User: The target is the C2H2-type domain-containing protein from Caudoviricetes, possibly one domain of it.

Target sequence: MSSTTFEASFKEAFKKLLIEEGVQDVDEVVSVEEDTYYSGYCETCYYEEQIVRVHYLDTHGAAQSHAIWDTLSNLINDLLKEWPS

Starting nanobody, numbered sequentially along the chain: QVQLVESGGGLVQPGGRLRLSCAASGFTFDDAFMQWYRQSPGTERELVAAIGLGSSLTDYGDSVKGRFTISRDNAKTTVYLEMNSLKPEDTATYYCSAFVGLQLYWGRGTQVTVSS

Computed backbone of the complex, before any changes:
């Protein structure tokens, strides 16, 4: 086999995940990215949290995004466990 | 097209060390979320380590935390796994993986055997 032995499209998997998160009107997942959410707006109380931002088109064709408080590695690994292998 | 070529595997004694490399091509490496997985016969595939677009965004499987280190060199389009304090339980085929464009790609794997 070549260096690429398994290809899986995560588009449908992330759509199902958004629906499970309670996101309404999801039509098509477009992309995902790692991001950092910053909270604590004082000089010395500053927190960074890793999130995954899912970009999607809603059922009206508008671009939307949704943040999932998790790491991308956890999401990919969890979704892989649901895949037939 | 997309290629992921692992190297650096081999036979090593318990307590030894190895450095795995994964040379990548055929996609925009800087946009890829890179991972190492491993699998032994009769077991499920297991996440070993992951590294995001920035070097500080790393994650490790519980069984390897503190012993393994993932890193990436975007100029060489290569991801590394430094493996220290190796145990017989680390014996597996190690696979490089890239997540980019909502697609997950796999290398062919490299064998690591830890045995006296």
């Amino acid at each position: 086999m070549s260096s690429t032995t398994f290809e899986a499209s995560f588009k449908e998997a992330f759509k199902k995940l958004l629906i499970e998160e309670g996101v309404q009107d999801v039509d098509e997942v477009v992309s995902v990215e790692e991001d950092t959410y910053y909270s604590g707006y004082c000089e010395t109380c500053y927190y960074e949290e890793q999130i995954v931002r899912v970009h999607y088109l809603d059922t009206h064709g508008a671009a939307q995004s949704h943040a999932i408080w998790d790491t991308l590695s956890n999401l990919i690994n969890d979704l892989l466990k649901e895949w037939p292998s | 097209q997309v290629q992921l070529v692992e190297s650096g595997g081999g036979l090593v004694q318990p307590g030894g060390r190895l450095r795995l490399s994964c040379a990548a091509s055929g996609f925009t490496f800087d946009d890829a979320f890179m991972q190492w997985y491993r699998q032994s016969p009769g077991t499920e595939r297991e996440l070993v380590a992951a590294i995001g677009l920035g070097s500080s965004l790393t994650d490790y499987g519980d069984s390897v935390k503190g012993r393994f280190t993932i890193s990436r060199d975007n100029a060489k389009t290569t991801v590394y796994l430094e493996m220290n304090s190796l145990k017989p339980e680390d014996t597996a085929t190690y696979y490089c993986s890239a997540f980019v464009g909502l697609q997950l790609y796999w290398g062919r794997g490299t064998q690591v055997t830890v045995s006296s």

Reply: All structures and outcomes here come from a prediction model rather than measurement, so real binding may differ.

User: The first trial changes the nanobody's Phe33 to Leu in CDR1, and Gly101 to Tyr and Leu104 to Phe in CDR3. What happens?

Reply: Predicted binding is greatly reduced, and the model finds no reliable placement. In the parent sequence, the best design so far, Phe33 rests against the target's Glu34, Leu72, Ser73 and Ile76. Leu104 makes a backbone hydrogen bond to target Ala8 and meets a hydrophobic patch of Phe10, Ile76 and Leu80, while Gly101 has no stable contact. No single substitution can be blamed.

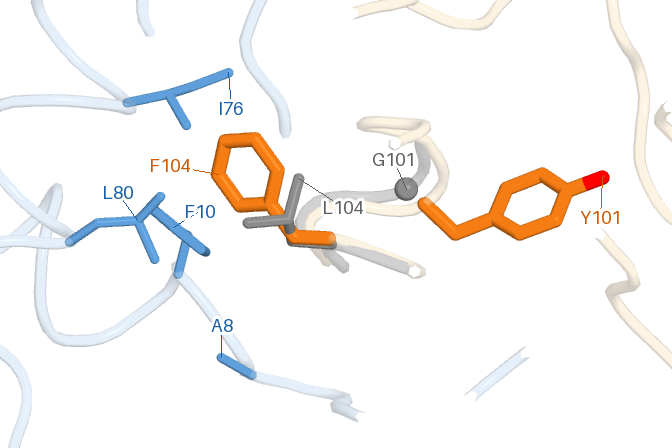
Leu104 to Phe and Gly101 to Tyr are overlaid on the parent pose near target Ala8, Phe10, Ile76 and Leu80, with old side chains gray, new ones orange and target residues blue. In every panel, a dashed line is a polar contact in that particular model; the text follows the consensus of the predictions, so the two can differ.

User: What about Phe33 to Leu and Gly101 to Tyr with Leu57 to Trp, in CDR2?

Reply: The calculation disfavors them, and the nanobody sits differently. Leu33 now meets target Phe6 and Phe10, and Tyr101 meets Leu72. Position 57 leaves target Glu34 and Gln50 for Phe6, Leu80 and Trp83, hydrogen bonding to the Leu80 backbone. New contacts need not make a better interface.

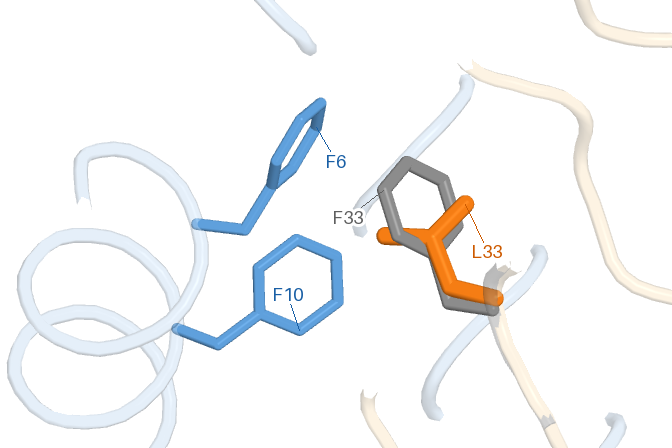
Phe33 to Leu is shown by target Phe6 and Phe10, with the old binder overlaid on the new pose.

User: And Gly101 to Tyr, Leu102 to Thr and Leu104 to Phe, all in CDR3?

Reply: This variant is much less likely to bind, by the model, and has no dependable pose. The parent's Leu102 pairs its backbone with target Phe10 and lies against Lys11 and the strand from Val29 to Val32. Changing three nearby residues may disturb how the loop fits there.

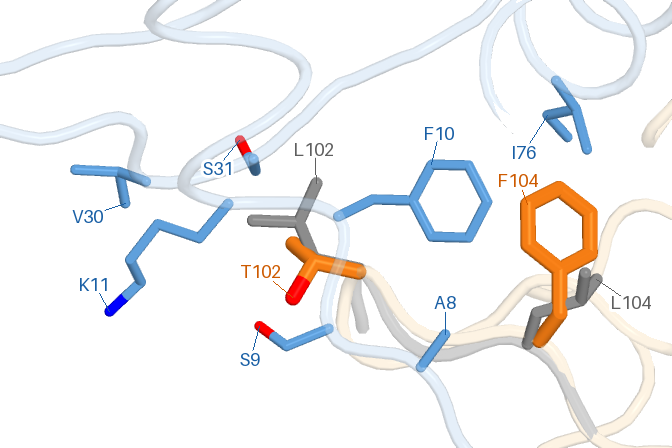
Leu102 to Thr and Leu104 to Phe are overlaid on the parent pose near target Ala8, Phe10, Lys11 and Ile76.

User: Suppose Leu102 to Thr comes with Gly52 to Ala, in CDR2.

Reply: Predicted binding is sharply reduced, with no settled pose. Gly52 only grazes target Glu34, and threonine offers less hydrophobic surface than leucine to target Val29 through Val32. Either change, or their combination, could be responsible.

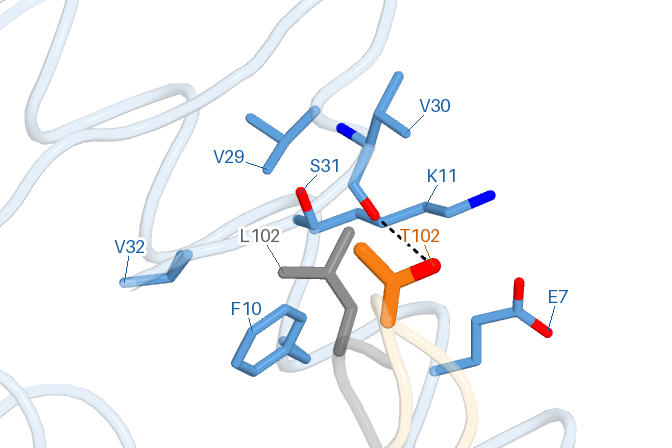
Leu102 to Thr is shown with target Phe10, Lys11 and Val29 to Val32.

User: How do Phe99 to Val, Leu102 to Phe and Leu104 to Phe fare?

Reply: They are strongly disfavored by the calculation, which cannot place the nanobody with confidence. Phe99 in CDR3 normally spans target Phe10, Val32, Leu72 and Ile76. Valine would probably underfill that hydrophobic space, though the two new rings may also contribute.

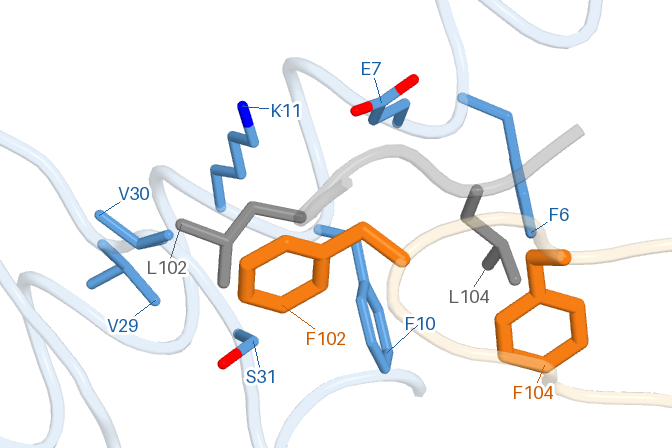
Leu102 to Phe and Leu104 to Phe appear with target Phe6, Phe10, Lys11 and Val30.

User: Next come Phe33 to Trp, Leu104 to Arg and Tyr105 to Val.

Reply: The model rates binding as far less likely and gives no clear pose. Arginine would bring a charge to the target's Phe10, Ile76 and Leu80 patch, a plausible cost. Tryptophan also adds bulk by the target helix at Leu72, and valine replaces the CDR3 ring resting on target Glu7.

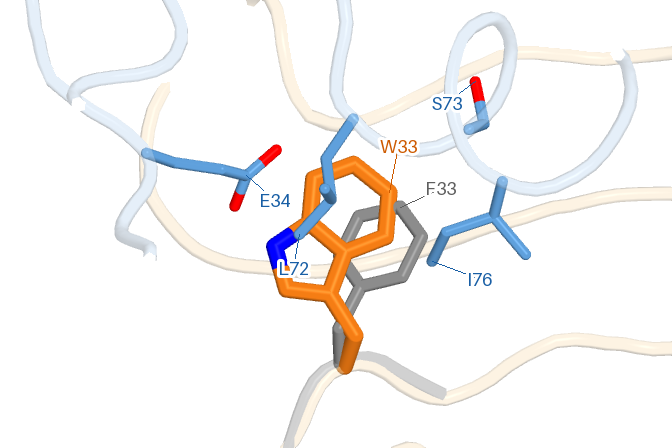
Phe33 to Trp is overlaid on the parent pose beside target Glu34, Leu72, Ser73 and Ile76.

User: What of Phe33 to His, Phe99 to Trp and Leu104 to Val?

Reply: Predicted binding drops steeply, leaving no trustworthy pose. All three original side chains touch target Ile76. Making one more polar, one larger and one smaller may spoil their joint fit around it.

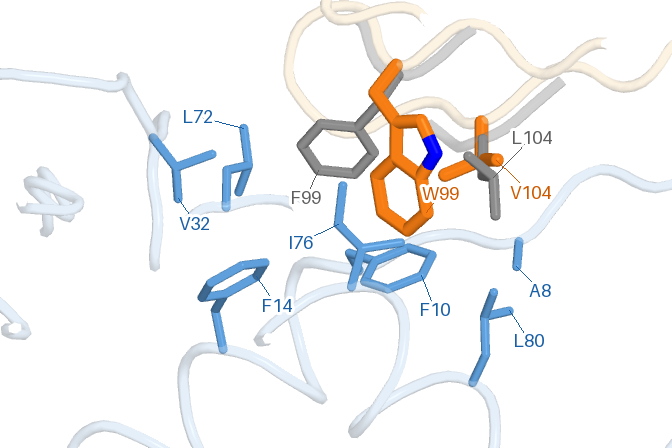
Phe99 to Trp and Leu104 to Val are overlaid on the parent pose near target Phe10, Val32, Ile76 and Leu80.

User: And Leu57 to His, Leu104 to Trp and Tyr105 to Trp?

Reply: The calculation heavily disfavors this set, and the placement is uncertain. Two adjacent tryptophans may be too bulky where CDR3 runs along target Glu7 and Ala8, but the leucine against target Glu34 and Gln50 is replaced too.

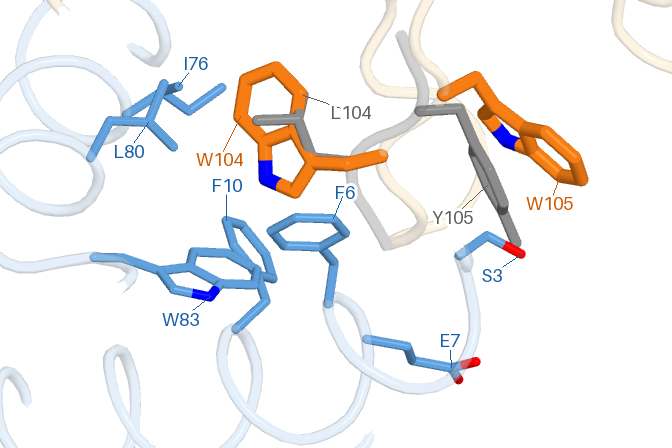
Leu104 to Trp and Tyr105 to Trp are shown with target Phe6, Glu7, Phe10 and Leu80.

User: What do Phe33 to Tyr, Gly52 to Ser and Tyr105 to His do?

Reply: They reduce predicted binding. Tyr33 keeps the old contacts and adds hydrogen bonds to target Glu34 and the Ser73 backbone, while Ser52 still only brushes Glu34. His105 touches target Thr5 as well as Glu7, and the binder's Leu102 reaches Phe14. These gains do not explain the decline.

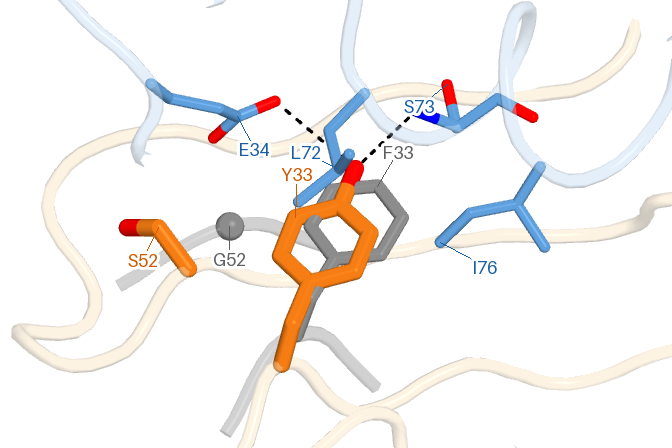
Phe33 to Tyr and Gly52 to Ser appear beside target Glu34, Leu72, Ser73 and Ile76.

User: How about Leu57 to Val with Leu104 to Ala?

Reply: Binding becomes much less likely, by the model, and no firm pose emerges. Both side chains shrink. Alanine would leave target Phe10, Ile76 and Leu80 poorly covered, and valine may fall short of Glu34 and Gln50.

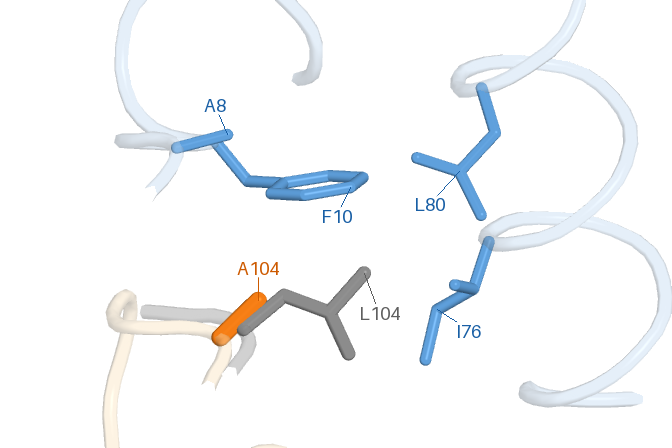
Leu104 to Ala is overlaid on the parent pose by target Ala8, Phe10, Ile76 and Leu80.

User: Then Leu57 to Phe, Asp59 to Trp and Leu102 to Ala?

Reply: Predicted binding is greatly reduced, without a credible pose. Tryptophan replaces the CDR2 aspartate that hydrogen bonds to target Ser73, next to another enlarged residue at 57. Alanine removes most of the side chain facing target Val29 to Val32. Their effects cannot be separated.

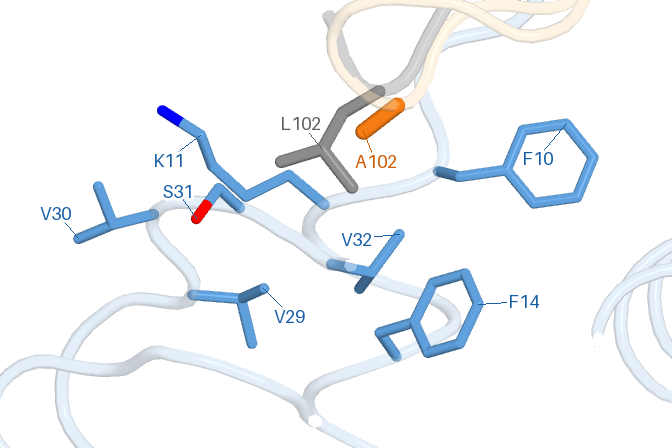
Leu102 to Ala is overlaid on the parent pose near target Phe10, Lys11 and Val29 to Val32.

User: What follows from Gly52 to Asn, Asp59 to Gly and Tyr105 to Glu?

Reply: The calculation strongly disfavors them and settles on no pose. Glycine cannot make the side-chain bond to target Ser73, and asparagine adds bulk near Glu34. Glu105 would sit by target Glu7, where like charges may repel.

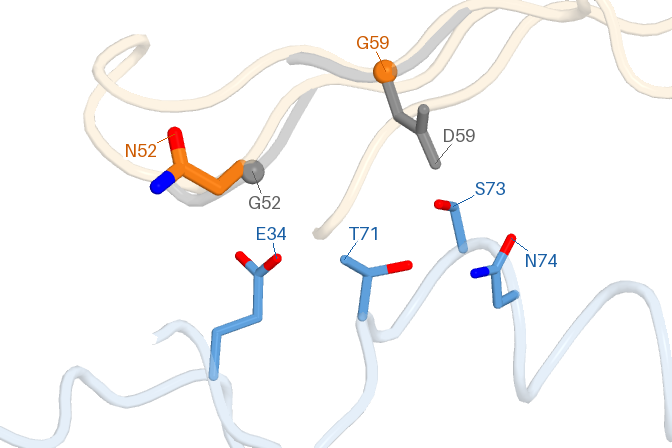
Asp59 to Gly and Gly52 to Asn are overlaid on the parent pose near target Glu34, Thr71 and Ser73.

User: And Gly52 to Leu with Leu102 to His?

Reply: This pair is far less likely to bind, by the model, with no well-defined placement. Leucine may crowd the spot where glycine skims target Glu34, and histidine's ring may fit poorly against the target's Val29 to Val32 strand.

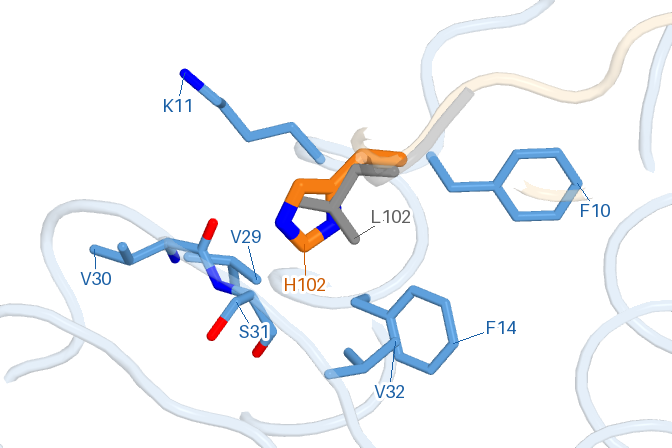
Leu102 to His is overlaid on the parent pose by target Phe10, Lys11 and Val29 to Val32.

User: What about Phe33 to Leu, Leu53 to Ser in CDR2 and Gln103 to Ser in CDR3?

Reply: Predicted binding is improved, and this becomes the parent sequence. Leu53 hardly reached target Glu34, whereas Ser53 hydrogen bonds to it through both backbone and side chain. A small hydroxyl plausibly suits that carboxylate better, though the credit is shared. Leu33 keeps target Leu72 and Ser73 but leaves Glu34 and Ile76. Ser103 settles against target Glu7, which glutamine only grazed, and framework Leu47 gains contact with target Asn77.

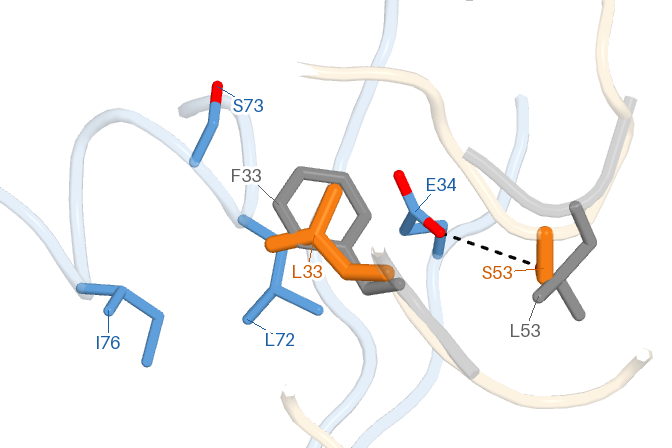
Phe33 to Leu and Leu53 to Ser are shown with target Glu34, Leu72, Ser73 and Ile76.

User: From that parent, what do Gly52 to Ala, Leu57 to Trp and Leu104 to Phe do?

Reply: The calculation favors them, so all three carry forward. Phe104 covers target Phe10, Ile76 and Leu80, perhaps more fully than leucine, and makes the backbone bond to Ala8 that this parent lacked. Trp57 extends from target Gln50 to Thr71, Ala52 still has little contact with Glu34, and the binder's Asp59 loses its bond to Ser73. Each substitution appeared earlier in a disfavored set, so the surrounding sequence seems to matter.

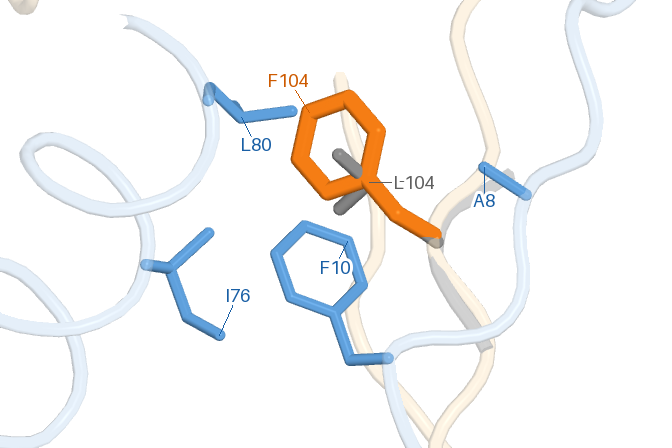
Leu104 to Phe is shown against target Ala8, Phe10, Ile76 and Leu80.

User: Now Thr28 to Ser, in CDR1, with Leu102 to Thr?

Reply: The result is more likely to bind, by the model, and becomes the parent sequence. Position 28 has no lasting contact either way. Thr102 keeps the backbone bond to target Phe10 and the contact with Ser31, trading Val29 and Val32 for Lys11. Binder Gly101 gains a backbone bond to target Val32, Leu4 gains one to Thr5, and Phe99 reaches Phe14, while Arg108 leaves Ser3.

Threonine favors extended backbones and may help CDR3 lie between the target's strands. That would depend on context, since Ala52 with Thr102 was strongly disfavored in the starting sequence.

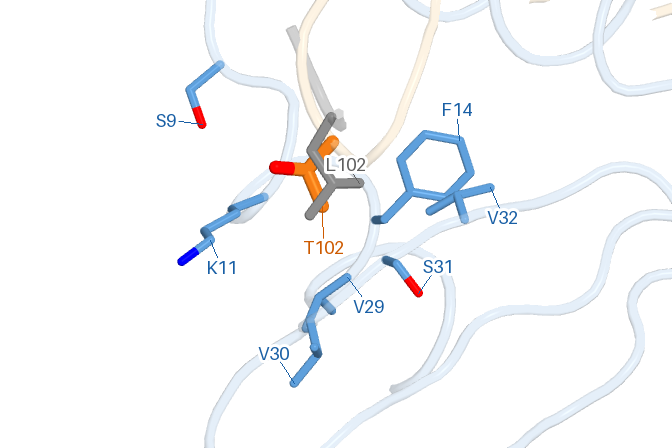
Leu102 to Thr appears with target Lys11, Phe14, Ser31 and Val32.

User: What happens with Leu33 to Phe, Gly101 to Thr and Phe104 to Leu?

Reply: Predicted binding is greatly reduced. Positions 33 and 104 keep their target partners, and Thr101 retains the Val32 backbone bond while adding Ser31. Elsewhere, binder Gln35 loses a hydrogen bond to target Ser73, Leu4 its packing on Thr5, and Leu47 its contact with Asn77. In exchange, binder Ala52, Tyr105 and Trp106 gain target Glu34, Thr5 and Leu80, respectively. The nanobody may shift a little, but the contacts hardly account for so large a drop.

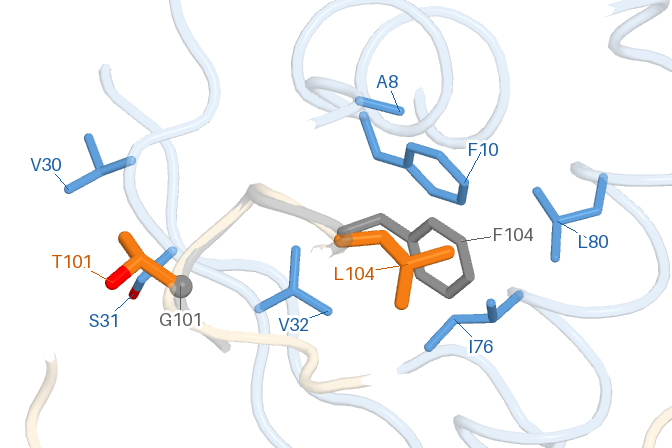
Phe104 to Leu and Gly101 to Thr are shown with target Phe10, Ser31, Val32, Ile76 and Leu80.

User: And Ser53 to Pro, Phe104 to Trp and Tyr105 to Val?

Reply: These are strongly disfavored by the calculation, with no reliable pose. Proline has neither a hydroxyl nor a backbone NH to offer target Glu34. Tryptophan may overfill the space by target Phe10, Ile76 and Leu80, and valine offers Glu7 less surface.

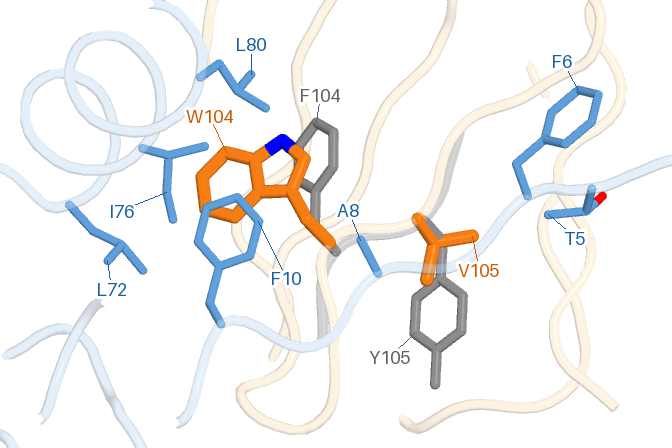
Phe104 to Trp and Tyr105 to Val are overlaid on the parent pose near target Ala8, Phe10, Ile76 and Leu80.

User: What about Gln35 to Asp, in CDR1, with Gly101 to Arg?

Reply: The model makes this variant less likely to bind. Gln35 hydrogen bonds to both the backbone and side chain of target Ser73, which the shorter aspartate scarcely reaches. Arg101 keeps the bond to target Val32, touches Ser31 and bonds to the Val30 backbone, but binder Leu4 and Trp57 lose packing on target Thr5 and Ser73. The weakened hold on Ser73 may outweigh the gains.

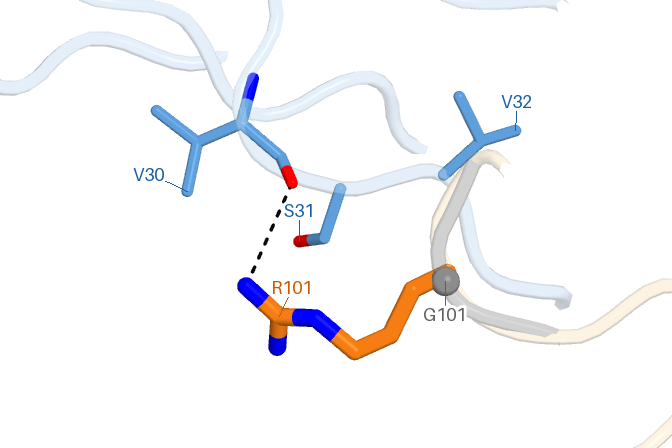
Gly101 to Arg is shown beside target Val30, Ser31 and Val32.

User: Which design is best overall, and what does this target want?

Reply: The best is the parent sequence formed by Thr28 to Ser and Leu102 to Thr. Its predicted binding is far better than the start's, with a confidently modelled interface.

Final sequence: QVQLVESGGGLVQPGGRLRLSCAASGFSFDDALMQWYRQSPGTERELVAAIASGSSWTDYGDSVKGRFTISRDNAKTTVYLEMNSLKPEDTATYYCSAFVGTSFYWGRGTQVTVSS

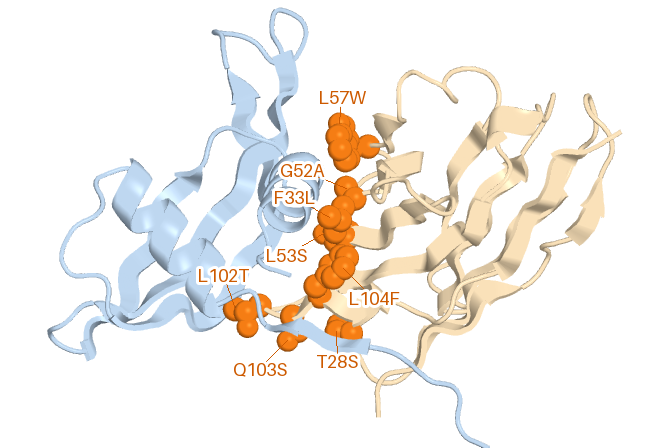
The whole final complex shows the target in pale blue, the binder in pale orange and side chains that differ from the start as orange spheres.

The predictions favor an extended CDR3 that pairs backbones with the target: binder Gly101 with Val32, Thr102 with Phe10, Phe104 with Ala8, and framework Trp106 with Phe6. They also favor phenylalanines at binder positions 99 and 104, covering the hydrophobic surface around target Phe10 and Ile76.

Around that core, the favored design has polar partners for polar residues: binder Ser53 for target Glu34, Ser103 for Glu7 and Gln35 for Ser73. Binder Leu33 and Trp57 rest around target Thr71 to Ser73, and Tyr105 lies on Glu7.

The predictions suggest avoiding small, charged or tryptophan side chains at binder position 104, anything larger than alanine at 52, and replacements for Phe99, Gly101 or Tyr105. Every substitution was tested in company, so these preferences are inferences about combinations, and extra contacts alone do not ensure better predicted binding.